# Mutating a nanobody against a Clostridium PemK/MazF family toxin

The target was a type II toxin-antitoxin system PemK/MazF family toxin from Clostridium.

Target sequence: MNGTERGMTIKPQQKEVWVAKFPFEENNSQYKIRPVIILGTTLTDDEVEVLDIEEELEEKYLSTKITTHECRQNDKFDTIIVKWREANLNRESIARVSKTIVLERSQLLRKIGDADESDFFNILERYIEYLEEFN

Starting nanobody, numbered sequentially along the chain: DVQLQASGGGSVQAGGSLRLSCVASQNNVILFGMGWYRQVPGSQRERVALIRLRKPEYAGSVEGRFTISRDNAKNSIYLQMNNLKPEDSAVYYCRAIGFPNYWGQGTQVTVSS

Here is the predicted structure of the unmutated complex.
């Protein structure tokens, strides 16, 4: 057992698809288990390497909800995940960019797969557009 | 209270250069990128330059004249603006794109003909 062996299985990374405890927007005391795509994390590779510590660090994970419900036509930021099969999702899915929240490591339960590069960049660009419109 | 401080604005004649800088005061930010935006009174802010972790992107109107760069050790980004034109006059804002989303305070750039 290696105390520094926290790499791929315990450090969620950008572009990964995970099963997560996703809280209800209005009722944070409850959540649903949903797939999410990780847009980014708070620690850089440099910070992890410099710290060189065995204890787990609390990281934050900006995560976009993935859903199989059809887009309602009023959310222009819903983004189709074209290569959902390659991402190991069970069926056609969308990233609901308007439901992008920060999750804690404990809310990320297990890795499902990796988003295709072009799907990820589409989702990220849509999120940047969302921020430009509403922030 | 995390703040982005933009500085380096000022007045310059057309064809001149300015270098803007922006310093983030916290390092617990989720970053997809940092960028520069500008706003002329009466208009919406427009994206000027965006640097993600690896490569910069520019608005077409500034490509070849402006260069964005990042100094990770200082949590800073810079915008080198060369061959400035009167239409580049604006308040320039820096932004950390991620979470939390931060806008910098703006810095005025004025280019006279």
């Amino acid at each position: 057992m290696n105390g520094t062996e926290r790499g791929m299985t315990i450090k969620p990374q950008q572009k990964e698809v995970w099963v997560a405890k996703f809280p209800f927007e209005e009722n944070n005391s409850q959540y649903k288990i949903r797939p999410v795509i990780i847009l980014g994390t708070t620690l850089t590779d440099d910070e992890v390497e410099v710290l060189d510590i065995e204890e787990e660090l609390e990281e934050k994970y900006l995560s976009t909800k993935i859903t199989t419900h059809e887009c309602r036509q009023n959310d222009k930021f819903d983004t189709i995940i074209v290569k959902w099969r390659e991402a190991n999702l069970n069926r056609e899915s969308i990233a609901r960019v308007s439901k992008t929240i920060v999750l804690e490591r404990s809310q990320l339960l297990r890795k499902i797969g990796d988003a295709d590069e072009s799907d990820f960049f589409n989702i990220l660009e849509r999120y940047i557009e969302y921020l430009e419109e509403f922030n | 209270d995390v703040q982005l401080q933009a500085s380096g604005g000022g007045s310059v004649q057309a064809g001149g250069s300015l270098r803007l800088s922006c310093v983030a005061s916290q390092n617990n930010v989720i970053l997809f990128g940092m960028g520069w935006y500008r706003q002329v009174p009466g208009s919406q802010r427009e994206r000027v330059a965006l640097i993600r972790l690896r490569k910069p992107e520019y608005a077409g109107s500034v490509e070849g004249r402006f260069t964005i760069s990042r100094d990770n050790a200082k949590n800073s980004i810079y915008l080198q603006m060369n061959n400035l034109k009167p239409e580049d006059s604006a308040v320039y804002y820096c932004r950390a794109i991620g979470f939390p989303n931060y806008w910098g305070q703006g810095t005025q750039v004025t280019v006279s003909s």

Nothing was measured in the laboratory; all structures and outcomes were computed predictions.

1. N28D+I30V+F32Y underperformed the starting design in silico. These CDR1 mutations added a negative charge, shortened an aliphatic side chain and gave a ring a hydroxyl. Neither design had a reliable placement on the target, so contacts could not explain the result. The start remained the baseline.

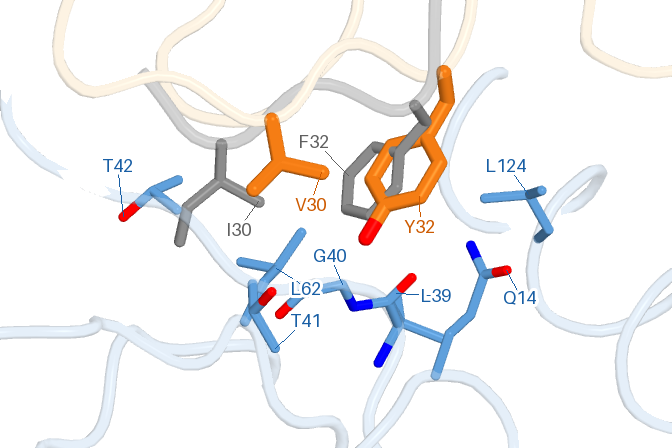
F32Y and I30V near target L39, T41 and L62, with old side chains gray, new ones orange and target residues blue. Dashes in these pictures mark polar contacts in a single prediction; the text counts only contacts that most of the models share.

2. R95P+F99H was inferior by the score. CDR3 traded a positive charge for a backbone-constraining proline, and a phenyl ring for a more polar one. The binding mode stayed uncertain.

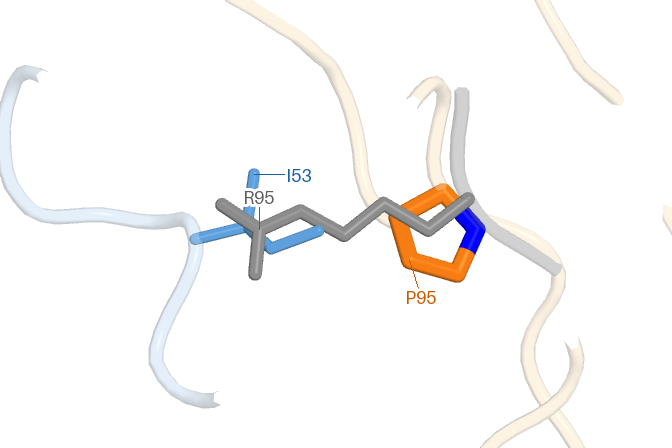
R95P near target I53, with the old binder laid onto the new pose.

3. L31R+G98R had a negative predicted effect. Long, positively charged side chains in CDR1 and CDR3 again left no dependable interface to interpret.

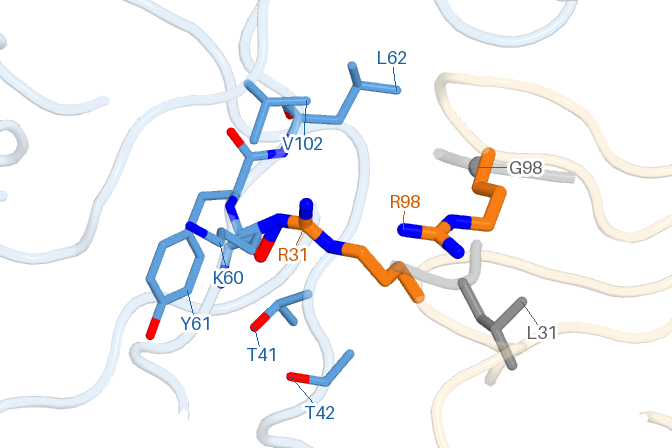
L31R and G98R near target T41, K60 and L62, with the old binder laid onto the new pose.

4. With N28K+R52I, predicted affinity rose sharply. The nanobody now had a defined placement, with K28 in CDR1 against target L57 and I52 in CDR2 against I128 on a target helix. Isoleucine plausibly suited that nonpolar surface better than charged arginine, although neither mutation was tested alone. This variant became the baseline.

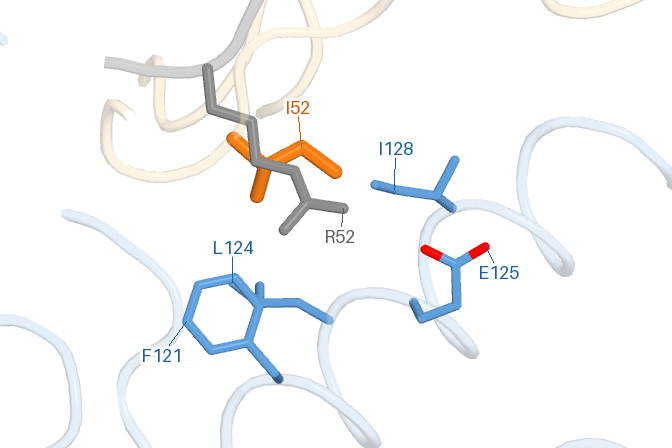
R52I beside target F121, L124, E125 and I128.

5. E57H+R95H was far inferior to the new baseline by the score. Binder E57 had sat near the like-charged target E125, while R95 had grazed target L131, E132 and N135. Neither histidine held a contact, and binder I30 lost target Y61 and L62. Any relief of repulsion was apparently outweighed.

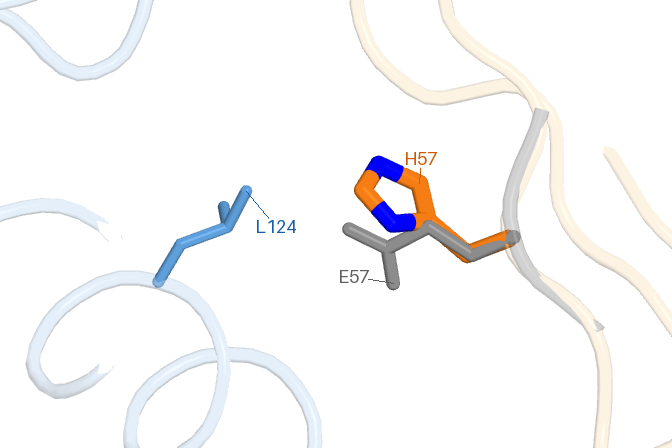
E57H near target L124, with the old binder laid onto the new pose.

6. I30Y+F99M underperformed in silico. Binder I30 had nestled among target G40, T41, T42, K60, Y61, L62 and V102, a surface made mostly of strands, and F99 had also met target V102. Neither replacement kept a stable contact, the pose shifted, and binder L53 left target F120. Tyrosine may have been too bulky for the isoleucine's place.

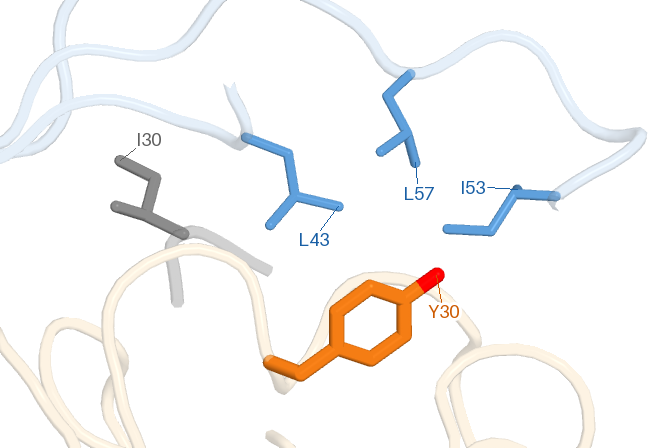
I30Y near target L43, I53 and L57, with the old binder laid onto the new pose.

7. L31N+F32D+L53F had a strongly negative predicted effect. Binder L31 had only brushed target T41, but F32 had lain against target L39, L62, L124 and Y127, and L53 against target F120 and L124. The variant could no longer be placed reliably. Burying aspartate among nonpolar residues is costly, making F32D a likely, though unisolated, contributor.

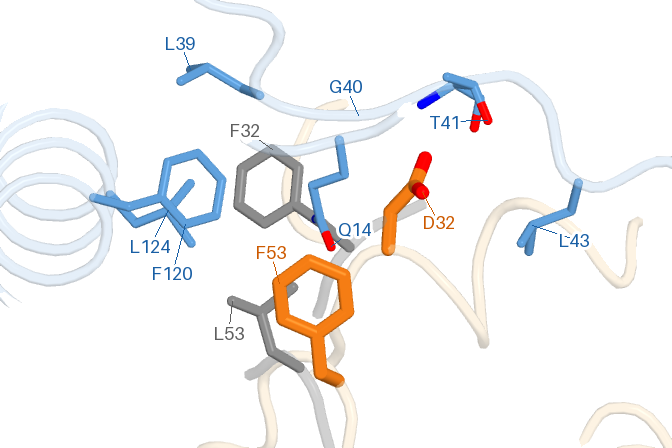
L53F and F32D laid onto the earlier pose, near target L39, F120 and L124.

8. With I30F+F32I+R95Q, predicted affinity fell steeply. Binder F30 and Q95 found no lasting partners, and I32 retained only target L62. The nanobody moved, and its I97 lost target I128. As in variant 6, a ring at position 30 accompanied a displaced pose, though reduced packing at position 32 may also have mattered.

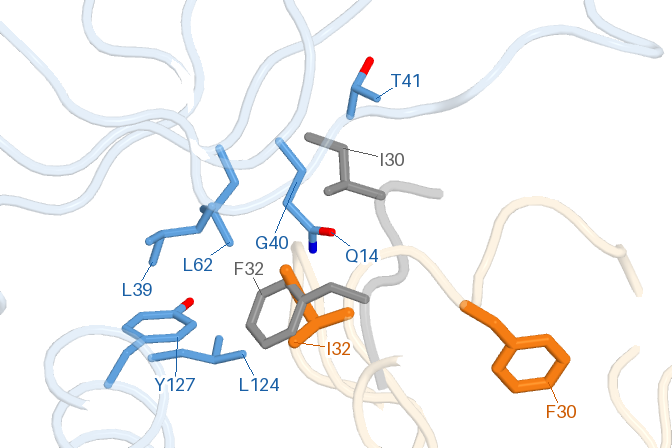
F32I and I30F near target L39, T41, L62 and Y127.

9. I52T+L53I underperformed by a wide margin in silico. The smaller, more polar T52 only skimmed target I128. Binder I53 exchanged packing against target F120 and L124 for glancing contacts with target Q14, K15 and F120, and the pose changed. This suggested that CDR2 needed close hydrophobic contact with the helix.

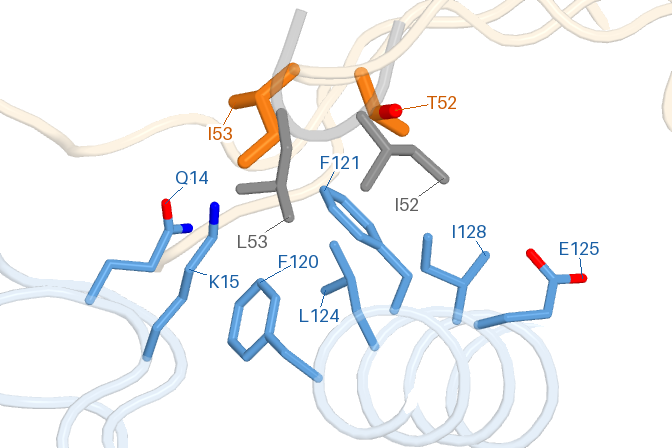
L53I and I52T near target F120, L124 and I128.

10. I97V+G98K was much inferior by the score. Binder I97 had rested on target I128, and G98 had lightly touched target L62 and Y127; afterwards, no trustworthy pose remained. Valine may have lacked reach, or lysine may not have fitted where glycine had needed no room for a side chain.

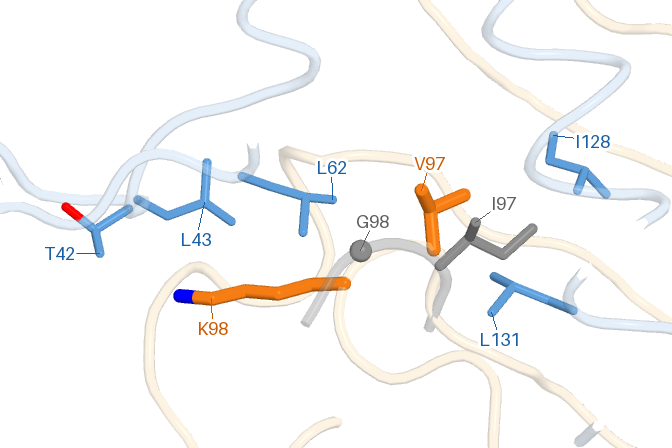
I97V and G98K laid onto the earlier pose, near target L62, I128 and L131.

11. The predicted effect of L31V+L53I+N101D was negative. Binder V31 lost the faint contact with target T41, and D101 gave up packing on target L131, merely grazing target N135. Binder I53 kept target F120 and L124, so isoleucine could make those contacts. A new salt bridge from binder R95 to target E132 apparently did not offset the losses, which included I30's contact with target K60.

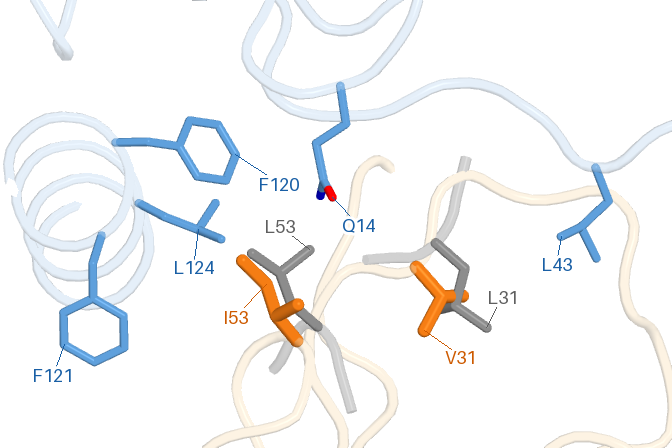
L53I and L31V near target L43, F120 and L124.

12. I30E+I97F outperformed the baseline in silico. E30 replaced isoleucine's broad packing with hydrogen bonding to the backbone of target T41, partly through its own backbone. The larger F97 kept target I128 and reached target L131, while binder F99 gained target G40, T41 and K60. F99 thus seemed to take over surface vacated by I30, which could explain why a polar residue was tolerated. Both mutations joined the baseline.

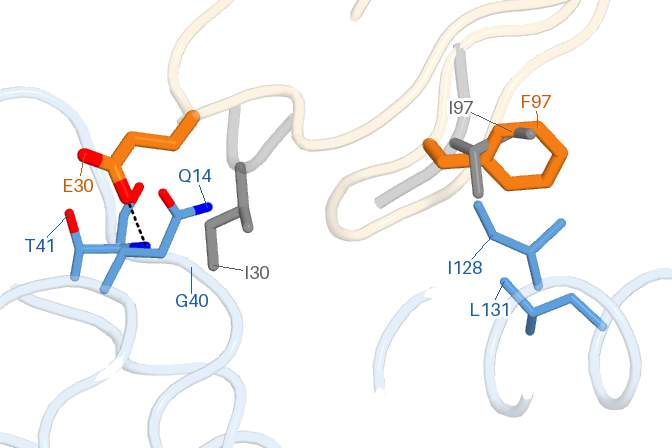
I30E and I97F near target T41, I128 and L131, with the old binder laid onto the new pose.

13. K55R+P100G+N101S was superior by the score. Binder R55 lay against target F121, as lysine had. G100 lightly met target L131, where proline had made no stable contact, and S101 traded packing on that residue for slight contact with it and target N135. Binder F99 gained target Y61 and a backbone hydrogen bond to target Y127, perhaps because a more flexible CDR3 settled closer. All three mutations were carried forward.

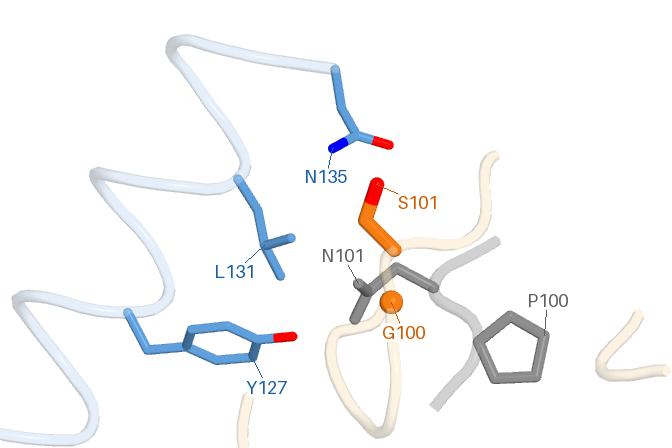
N101S and P100G near target Y127, L131 and N135.

14. With I52R+F97Y+G100L, predicted affinity fell. Binder R52 formed a salt bridge with target E125 in place of isoleucine's packing across target F121, L124, E125 and I128. Binder Y97 hydrogen-bonded to target E132, and L100 and S101 engaged target N135. However, binder F32 and L50 lost target I128, and Y37 lost its packing on target E132. The added polar contacts seemed a poor exchange for nonpolar coverage, consistent with variant 4.

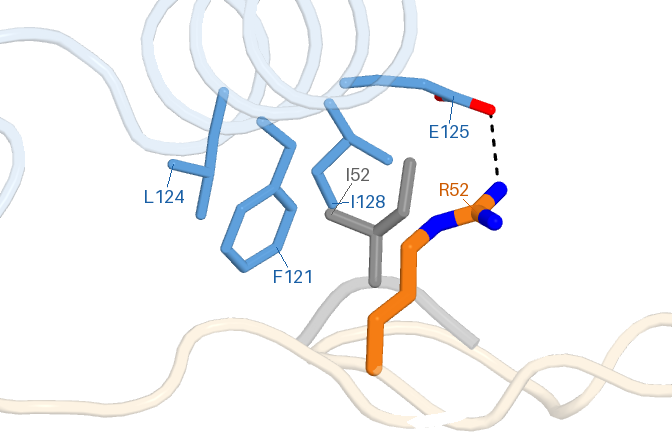
I52R beside target F121, L124, E125 and I128.

15. E30D+F97L greatly underperformed in silico. Binder D30 kept the backbone-to-backbone bond with target T41 but lost the other hydrogen bond, and packed on target T44 instead of Q14 and G40. L97 held target I128 but not L131, and binder F99 lost target G40. Both smaller side chains may have lacked reach, which a new salt bridge between binder R47 and target E125 did not make up for.

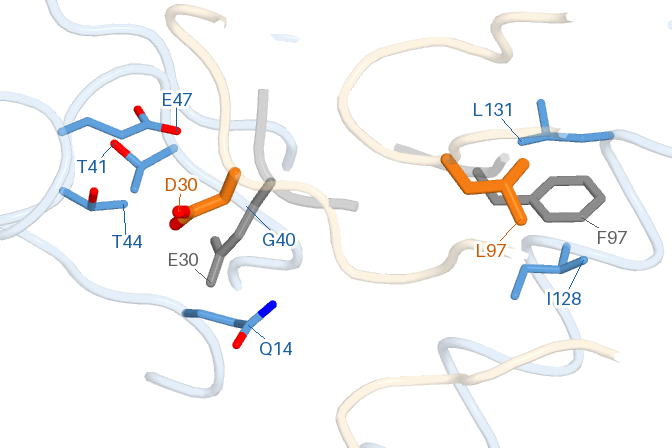
E30D and F97L near target T41, T44, I128 and L131.

16. F32L+P56T left predicted affinity essentially unchanged. Binder L32 kept target L39, L124 and Y127 but lost I128, and position 56 made no persistent contact in either form. Binder F99 lost target T42, while V29 gained it, K28 met target E55, and S101 hydrogen-bonded to target N135. Leucine appeared to do most of the ring's work, but neither mutation was kept.

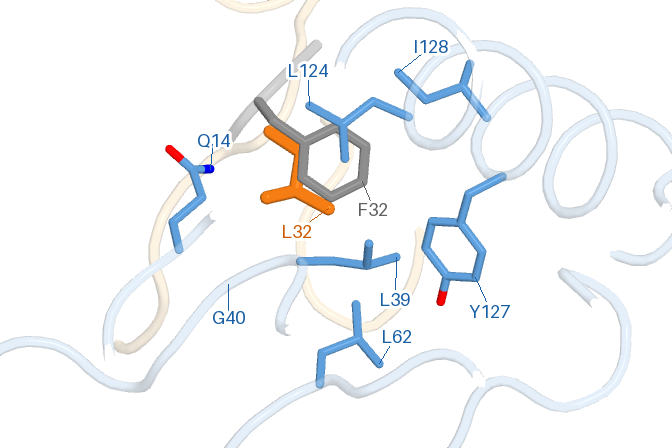
F32L near target L39, L124, Y127 and I128.

The best design was variant 13, which carried N28K+I30E+R52I+K55R+I97F+P100G+N101S. It far outperformed the start in silico and had a confidently predicted interface.

Final sequence: DVQLQASGGGSVQAGGSLRLSCVASQNKVELFGMGWYRQVPGSQRERVALIILRRPEYAGSVEGRFTISRDNAKNSIYLQMNNLKPEDSAVYYCRAFGFGSYWGQGTQVTVSS

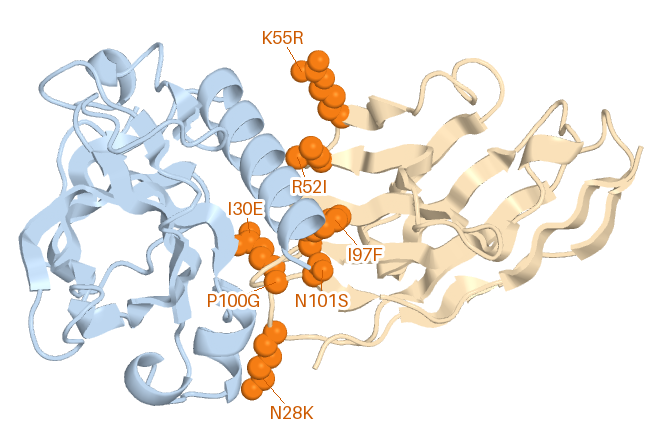
The final complex, with the target pale blue, the binder pale orange and side chains differing from the start as orange spheres.

The predictions favored hydrophobic coverage of the target helix at F120, F121, L124, Y127, I128 and L131. On the binder, this meant phenylalanine or leucine at 32, aliphatic residues at 50, 52 and 53, and phenylalanine at 97, with a long side chain at 55 against target F121. Beside the helix, they favored binder E30 bonding to the backbone of target T41, and F99 spread over the target strands, followed by small residues at 100 and 101. Binder Y37, R47 and R95 met target E132 through a hydrogen bond, a salt bridge and packing, respectively.

Because mutations came in groups, the features to avoid remained inferences: rings or aspartate at binder position 30, charge at 32, polar residues at 52, replacement of R95, smaller side chains at 97 and long, charged ones at 98. The predictions did not favor extra salt bridges when packing was lost along with them.